The target is a helix-turn-helix transcriptional regulator from Bacillus.

Target sequence: MNTSKVRFLRKLHGFNQDVMARKLGITKATYSKKENGSIKFSLEESKVLADFFETTIDELFFDKKQLEAKT

Starting minibinder: SPPTFFELTKLALRIAAGQEKKIVSARVREMAQQIAALLRALLENAPTDDEAIRRAQRKLRREMQRLQRARVREQAAQ

Predicted complex (target, then binder):
């Protein structure tokens, strides 16, 4: 699970981590650990983020270039 | 009140995907498709430094404001 696109979209839209944590029903500290990759987002949390940013879990959390290179 | 950057981003993605309820012109759809392509390119090479992110914000904001002005003008002409 790659979380760099979530961080980019959050910063792009000017949201702080408190706002994101509230959307997921978790603490800011827990969100920070998930966004930096120390722990994983759950499937439900991943879907909430994907829906919020109007994209798919695949596009948000997986590098398409890496997947294509593994053919 | 005017739509936020985030609201314009979502509108552009919906128009580009053909998911907007209101009818939009081919010109407005093409503008939305260009914005969606720019955002996808940024996501594939997601910048990590704050200056690159601010530059991306400015470029997207300009294109989104162009889209919003075109959309408003065309709605007013109905």
């Amino acid at each position: 699970m790659n979380t760099s696109k979530v961080r980019f979209l959050r910063k792009l839209h000017g949201f702080n981590q408190d706002v994101m944590a509230r959307k997921l029903g978790i603490t800011k500290a827990t969100y920070s650990k998930k966004e930096n990759g120390s722990i994983k987002f759950s499937l439900e949390e991943s879907k909430v983020l994907a829906d919020f940013f109007e994209t798919t879990i695949d596009e948000l959390f997986f590098d398409k270039k890496q997947l294509e290179a593994k053919t | 009140s005017p739509p936020t950057f985030f609201e314009l981003t979502k509108l552009a993605l919906r128009i580009a995907a053909g998911q907007e309820k209101k009818i939009v012109s081919a010109r407005v759809r093409e503008m939305a498709q260009q914005i969606a392509a720019l955002l996808r390119a940024l996501l594939e090479n997601a910048p990590t430094d704050d200056e690159a992110i601010r530059r991306a914000q400015r470029k997207l904001r300009r294109e989104m404001q162009r889209l919003q002005r075109a959309r408003v003008r065309e709605q007013a002409a109905q």

Every structure and binding effect we look at is a model's prediction, and none is an experimental measurement.

## Step 1: Lys10Arg

We begin in the binder's first helix, where Lys10 rests against the target's Glu54. With arginine there, the design ranks about the same, so the starting sequence remains our reference. Arg10 adds a salt bridge to Glu54, and binder Leu13 now touches that glutamate too, but these contacts bring no clear advantage.

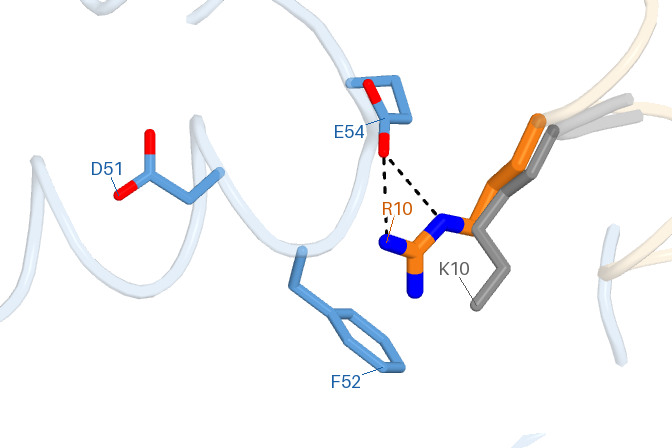
Lys10Arg beside target Asp51, Phe52 and Glu54, with the old side chain gray, the new one orange and target residues blue. Here and below, any dashes link polar atoms that lie close in one sampled model; only those that persist from model to model count as bonds in the text.

## Step 2: Leu43Tyr/Pro47Trp

Next we put aromatic rings in place of Leu43, which lies against target Lys5, Phe8 and Leu9 from the second helix, and Pro47, a loop residue touching Phe8. The variant ranks far worse and is set aside. The model cannot place it reliably, so we have no new contacts to read. Crowding around Phe8 is plausible, from either edit or both.

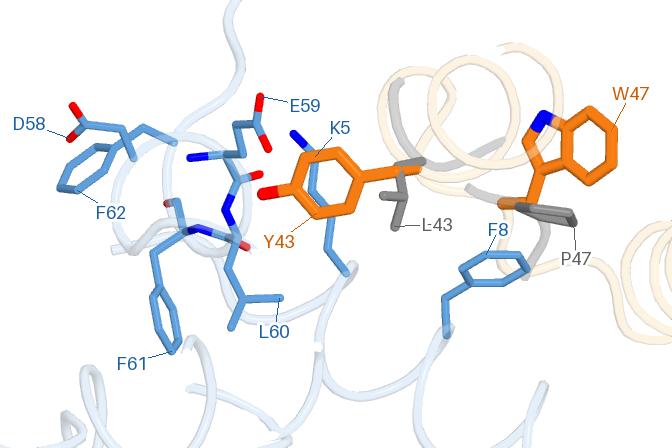
Leu43Tyr/Pro47Trp laid onto the earlier pose, near target Lys5, Phe8 and Asp58 through Phe62.

## Step 3: Phe6Tyr/Gln57Phe

Binder Phe6, in the first helix, nestles among target His13, Phe15, Phe52 and Phe53. Gln57, in our third helix, touches target Leu12 and hydrogen-bonds to the backbone of Lys11 and Leu12. Editing both gives a much poorer predicted binder, which we drop. Its position on the target is uncertain. Phenylalanine cannot make glutamine's hydrogen bonds, and tyrosine's hydroxyl may suit the aromatic cluster badly, but we cannot separate these effects.

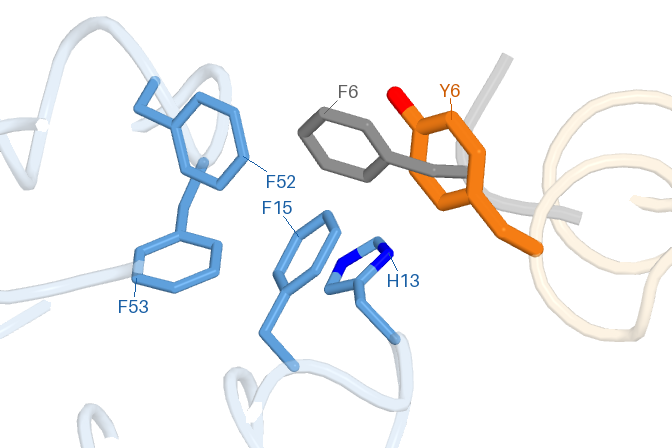
Phe6Tyr among target His13, Phe15, Phe52 and Phe53.

## Step 4: Arg40Lys/Ile53Phe

Arg40, in the binder's second helix, forms a salt bridge with target Glu59, while Ile53, in the third, contacts target Phe8 and Lys11. With lysine and phenylalanine in their places, the modelled interaction gets weaker, and the reference stands. Lys40 finds no lasting partner; the new ring keeps isoleucine's neighbours and adds Leu12. The cost could lie in the lost bridge, the added bulk or both.

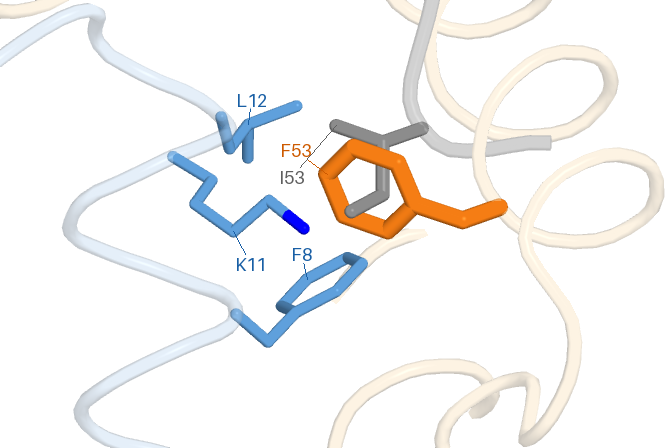
Ile53Phe beside target Phe8, Lys11 and Leu12.

## Step 5: Asp50Glu

Asp50, in our third helix, pairs with the charge of target Lys11. Lengthening it to glutamate leaves the ranking essentially unchanged, and we keep aspartate. Glu50 only grazes Lys11, which suggests that this salt bridge contributes little.

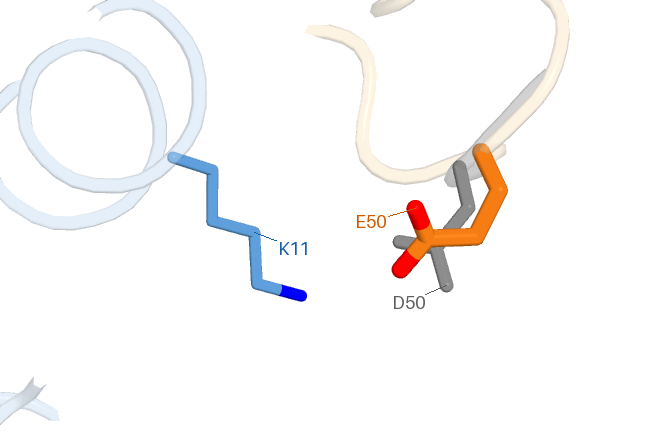
Asp50Glu next to target Lys11.

## Step 6: Asn45Asp/Gln57Val

Here we edit the binder's loop residue Asn45, which has no regular target partner, along with Gln57, which bonds to the target backbone at Lys11 and Leu12. The pair ranks worse and is not kept.

Asp45 stays unengaged, while Val57 touches target Phe8, Lys11 and Leu12 without hydrogen bonding. New polar contacts form with target Arg7 and Leu12, but binder Phe5 leaves Leu12 and His13, and binder Arg14 loses its bridge to Glu54. Removing glutamine's anchor may let the binder shift, though neither edit is tested alone.

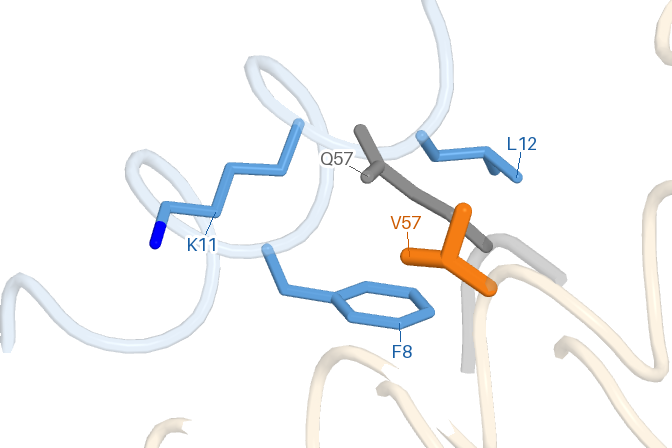
Gln57Val near target Phe8, Lys11 and Leu12, with the old binder laid onto the new pose.

## Step 7: Lys10Arg/Gln19Arg

We return to binder Lys10, beside target Glu54, and also edit Gln19, a loop residue with no persistent target contact. With arginine at both, the modelled interaction gets stronger, and this becomes the reference.

Both arginines form salt bridges with Glu54, and Arg10 hydrogen-bonds to the backbone of target Phe52. Binder Leu13 and Arg14 also settle against Glu54, and binder Thr48 against target Arg7. Since Lys10Arg alone makes little difference, the gain probably depends on Arg19, by itself or together with Arg10.

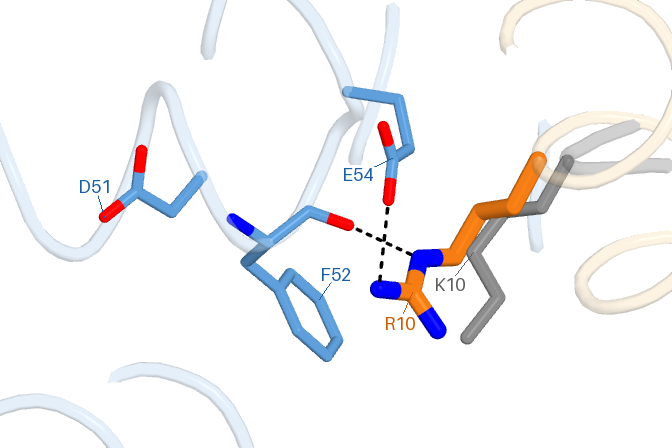
Lys10Arg with target Asp51, Phe52 and Glu54.

## Step 8: Leu39Lys

Leu39, in our second helix, only brushes target Phe8, Leu9 and Leu12. Lysine here makes a poorer predicted binder, so leucine stays. Lys39 lightly touches target Phe53 and Glu54 instead. Although contacts appear elsewhere, binder Arg10 loses its backbone bond and Arg14 lets go of Glu54. A charge at the edge of a hydrophobic patch may be disturbing the arginines nearby.

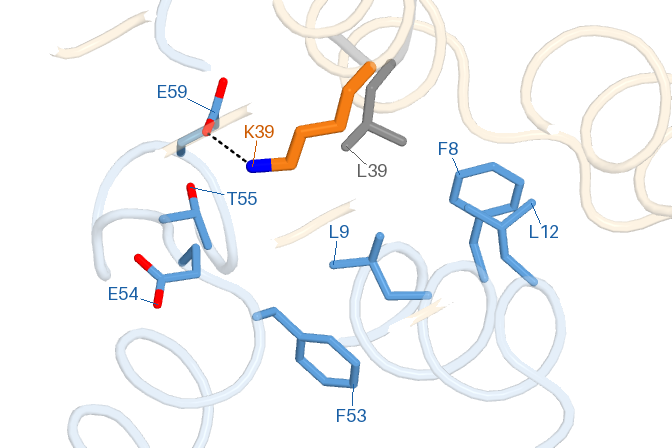
Leu39Lys amid target Phe8, Leu9, Leu12, Phe53 and Glu54.

## Step 9: Arg10Tyr

Now tyrosine replaces binder Arg10, which holds target Glu54 and the backbone of Phe52. The design ranks far worse, and we retain arginine. Tyr10 still leans on Glu54 but makes neither the salt bridge nor the backbone bond, and polar contacts gained elsewhere do not compensate. With lysine and arginine ranking alike earlier, positive charge seems to be what this position needs.

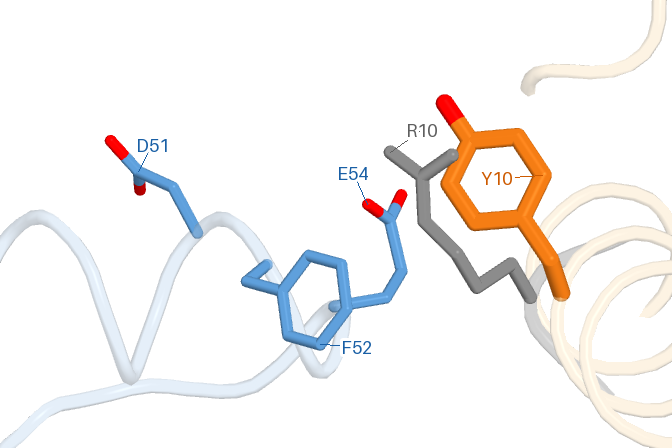
Arg10Tyr beside target Asp51, Phe52 and Glu54.

## Step 10: Gln57Ile

In the reference, binder Gln57 lies against target Leu12 and bonds to its backbone. When isoleucine takes over, the modelled interaction gets much weaker, and the edit is discarded. Ile57 touches Lys11 and Leu12, but its side chain cannot hydrogen-bond. Despite new polar contacts nearby, binder Phe5 comes away, as in the valine variant, and Arg10 loses its backbone bond. Glutamine's amide probably helps seat the whole binder.

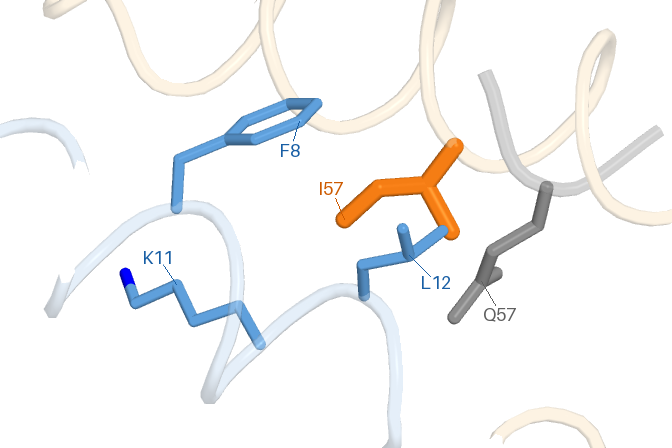
Gln57Ile against target Phe8, Lys11 and Leu12.

## Step 11: Ala46Pro

Ala46 sits in the loop between our second and third helices, touching target Ser4 and Lys5. Proline gives a better predicted binder, which we adopt as the reference. Pro46 contacts Lys5 and Phe8, while binder Thr48 gives up its contacts with target Arg7 and Lys11. The proline ring likely offers Phe8 a good nonpolar surface, and it may also stiffen the loop.

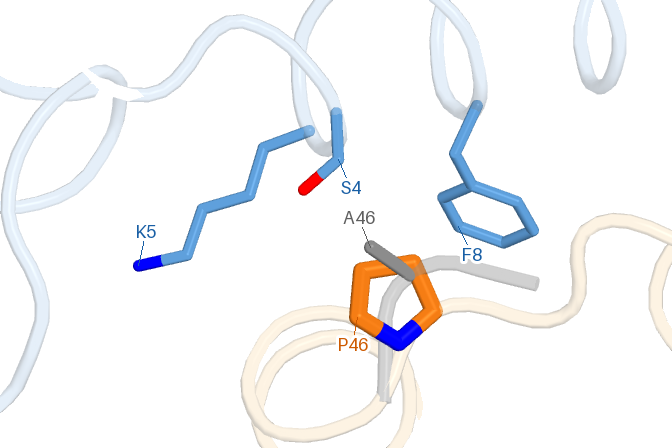
Ala46Pro near target Ser4, Lys5 and Phe8.

## Step 12: Leu43Gly/Glu44Ser

These edits shorten neighbours in the binder's second helix: Leu43, which covers target Lys5, Phe8 and Leu9, and Glu44, which now has no stable partner. The result ranks far worse, so neither goes forward. Gly43 scarcely reaches Lys5 and Phe8, and Ser44 just skims Lys5. Lost hydrophobic packing is a likely cause, and both replacements could also loosen the helix.

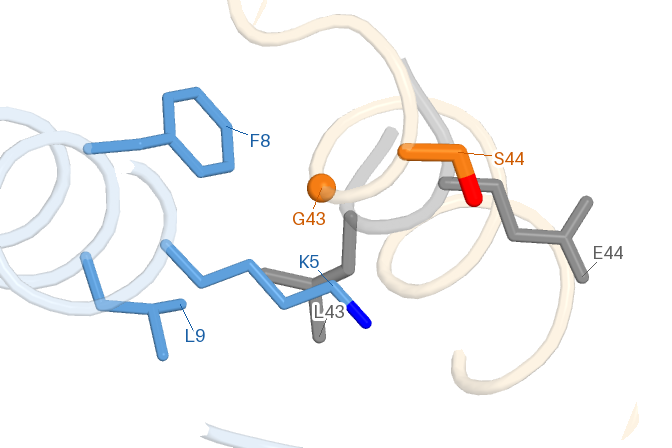
Leu43Gly/Glu44Ser opposite target Lys5, Phe8 and Leu9.

## Step 13: Pro46His/Ile53Tyr

Binder Pro46 and Ile53 both touch target Phe8, with proline also meeting Lys5 and isoleucine Lys11. Histidine and tyrosine make the modelled interaction much weaker, leaving the reference in place. Both still reach Phe8 but lose those lysine contacts, although Tyr53 adds target Leu12 and binder Glu44 bridges to Lys5. The larger rings may fit less well, but we cannot say which matters more.

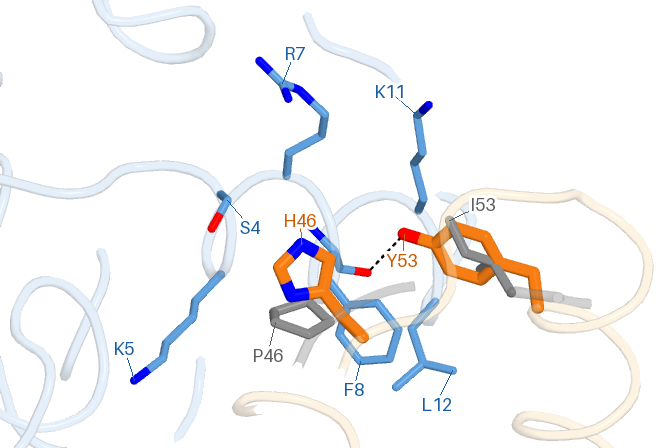
Pro46His/Ile53Tyr with target Lys5, Phe8, Lys11 and Leu12.

## Step 14: Pro46Asp/Ile53Gln

The same binder residues flanking target Phe8 now become aspartate and glutamine. This is a far poorer predicted binder, and we leave it behind. Asp46 has no consistent contact, and Gln53 hardly meets Phe8. Binder Pro47 also leaves Phe8, while target Leu12 loses its packing with binder Leu60 and its bond to Gln57. Polar replacements seem to undo the nonpolar cover over this helix.

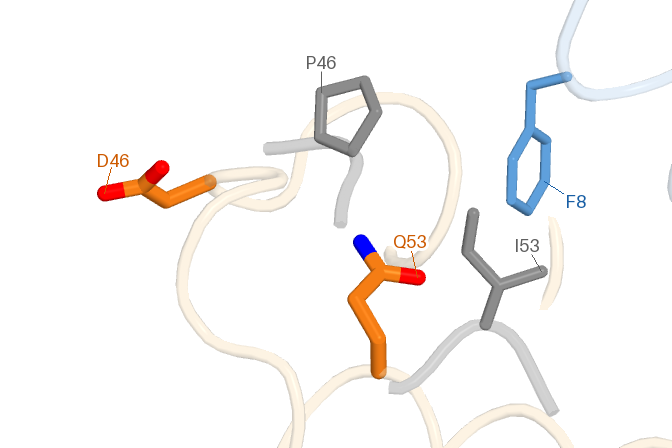
Pro46Asp/Ile53Gln around target Phe8, with the old binder laid onto the new pose.

## Step 15: Met64Ala

Met64, in our third helix, makes no sustained contact with the target. Trimmed to alanine, the design ranks better and becomes the reference. Ala64 does not engage the target either, although binder Leu39 now rests on target Leu9. The helices may settle differently, but the contacts do not really explain the gain.

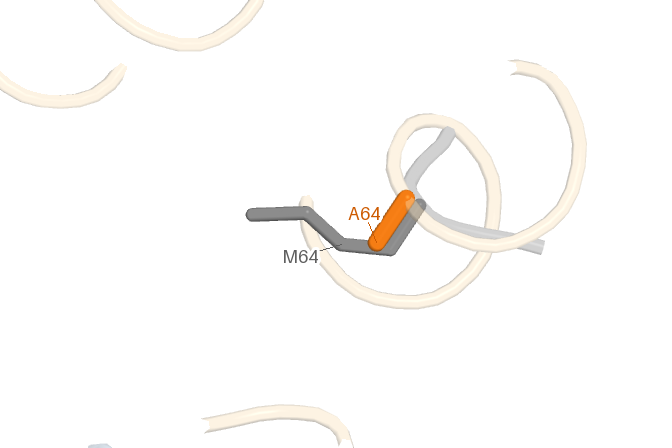
Met64Ala, with no target residue close enough to draw.

## Step 16: Phe6Tyr/Arg19Glu

We add a hydroxyl to binder Phe6, among target His13, Phe15, Phe52 and Phe53, and reverse the charge of binder Arg19, a partner of Glu54. The modelled interaction gets far weaker, so we keep neither edit. Tyr6 bonds to the backbone of Phe52 but loses Phe53, Glu19 makes no bridge, and binder Leu39 leaves Leu9. Repulsion from Glu54 and a poorer aromatic fit could both contribute.

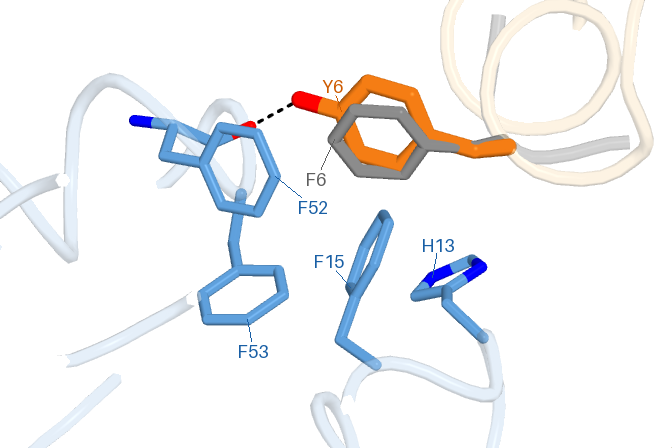
Phe6Tyr beside target His13, Phe15, Phe52 and Phe53.

## Step 17: Ile53Gln

Here glutamine alone replaces binder Ile53, which sits against target Phe8 and Lys11. The variant ranks worse, and isoleucine stays. Gln53 keeps both neighbours and even hydrogen-bonds to the backbone of Phe8, but binder Pro46 loses Lys5 and Phe8. The new bond apparently cannot repay the lost nonpolar packing. The larger drop in step 14 suggests that Pro46Asp carries its own cost, though the references differ.

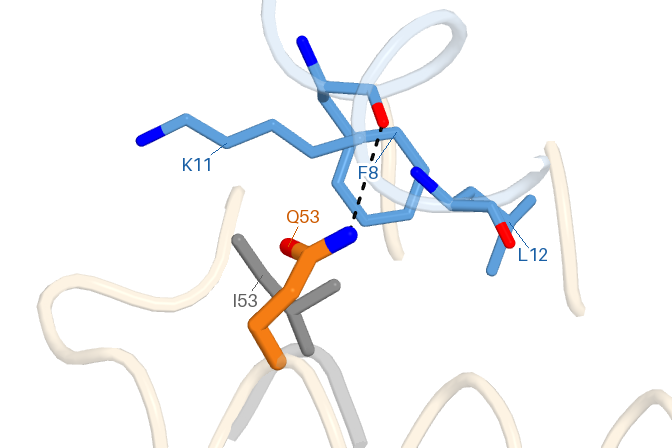
Ile53Gln next to target Phe8, Lys11 and Leu12.

## What this target wants

The best design is the reference from step 15, carrying Lys10Arg/Gln19Arg/Ala46Pro/Met64Ala. It ranks far better than the start, and its interface is predicted with confidence.

Final sequence: SPPTFFELTRLALRIAAGREKKIVSARVREMAQQIAALLRALLENPPTDDEAIRRAQRKLRREAQRLQRARVREQAAQ

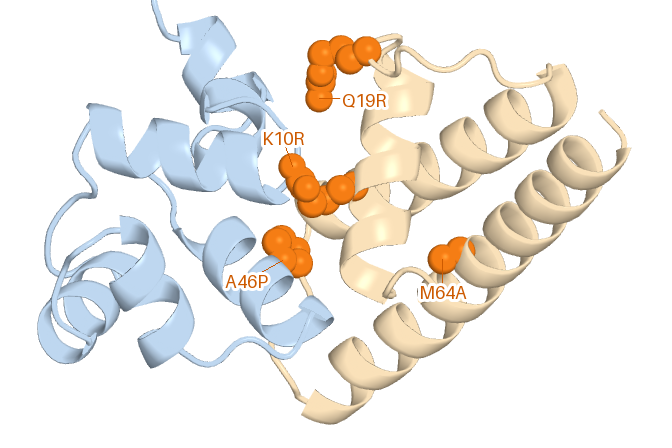
The final complex, with the target pale blue, the binder pale orange and side chains that differ from the start as orange spheres.

The predictions favor a close nonpolar fit over target Phe8, Leu9 and Leu12, supplied by binder leucines 39, 42, 43 and 60, prolines 46 and 47, and Ile53. Within that surface, binder Gln57 is preferred to a branched hydrophobic residue, probably for its bond to the target backbone. Binder Phe5 and Phe6 extend the cover to target His13, with Phe6 reaching the neighbouring phenylalanines.

Around target Glu54, the predictions favor positive charge, with arginines at binder positions 10 and 19, while Arg40 pairs with target Glu59. Away from the interface, alanine is preferred to methionine at binder position 64.

They disfavor tyrosine at binder position 10, lysine at 39 and glutamine at 53. Paired edits also caution, less specifically, against tyrosine at 6, an acid at 19, and making the side chains around target Phe8 much larger, much smaller or more polar.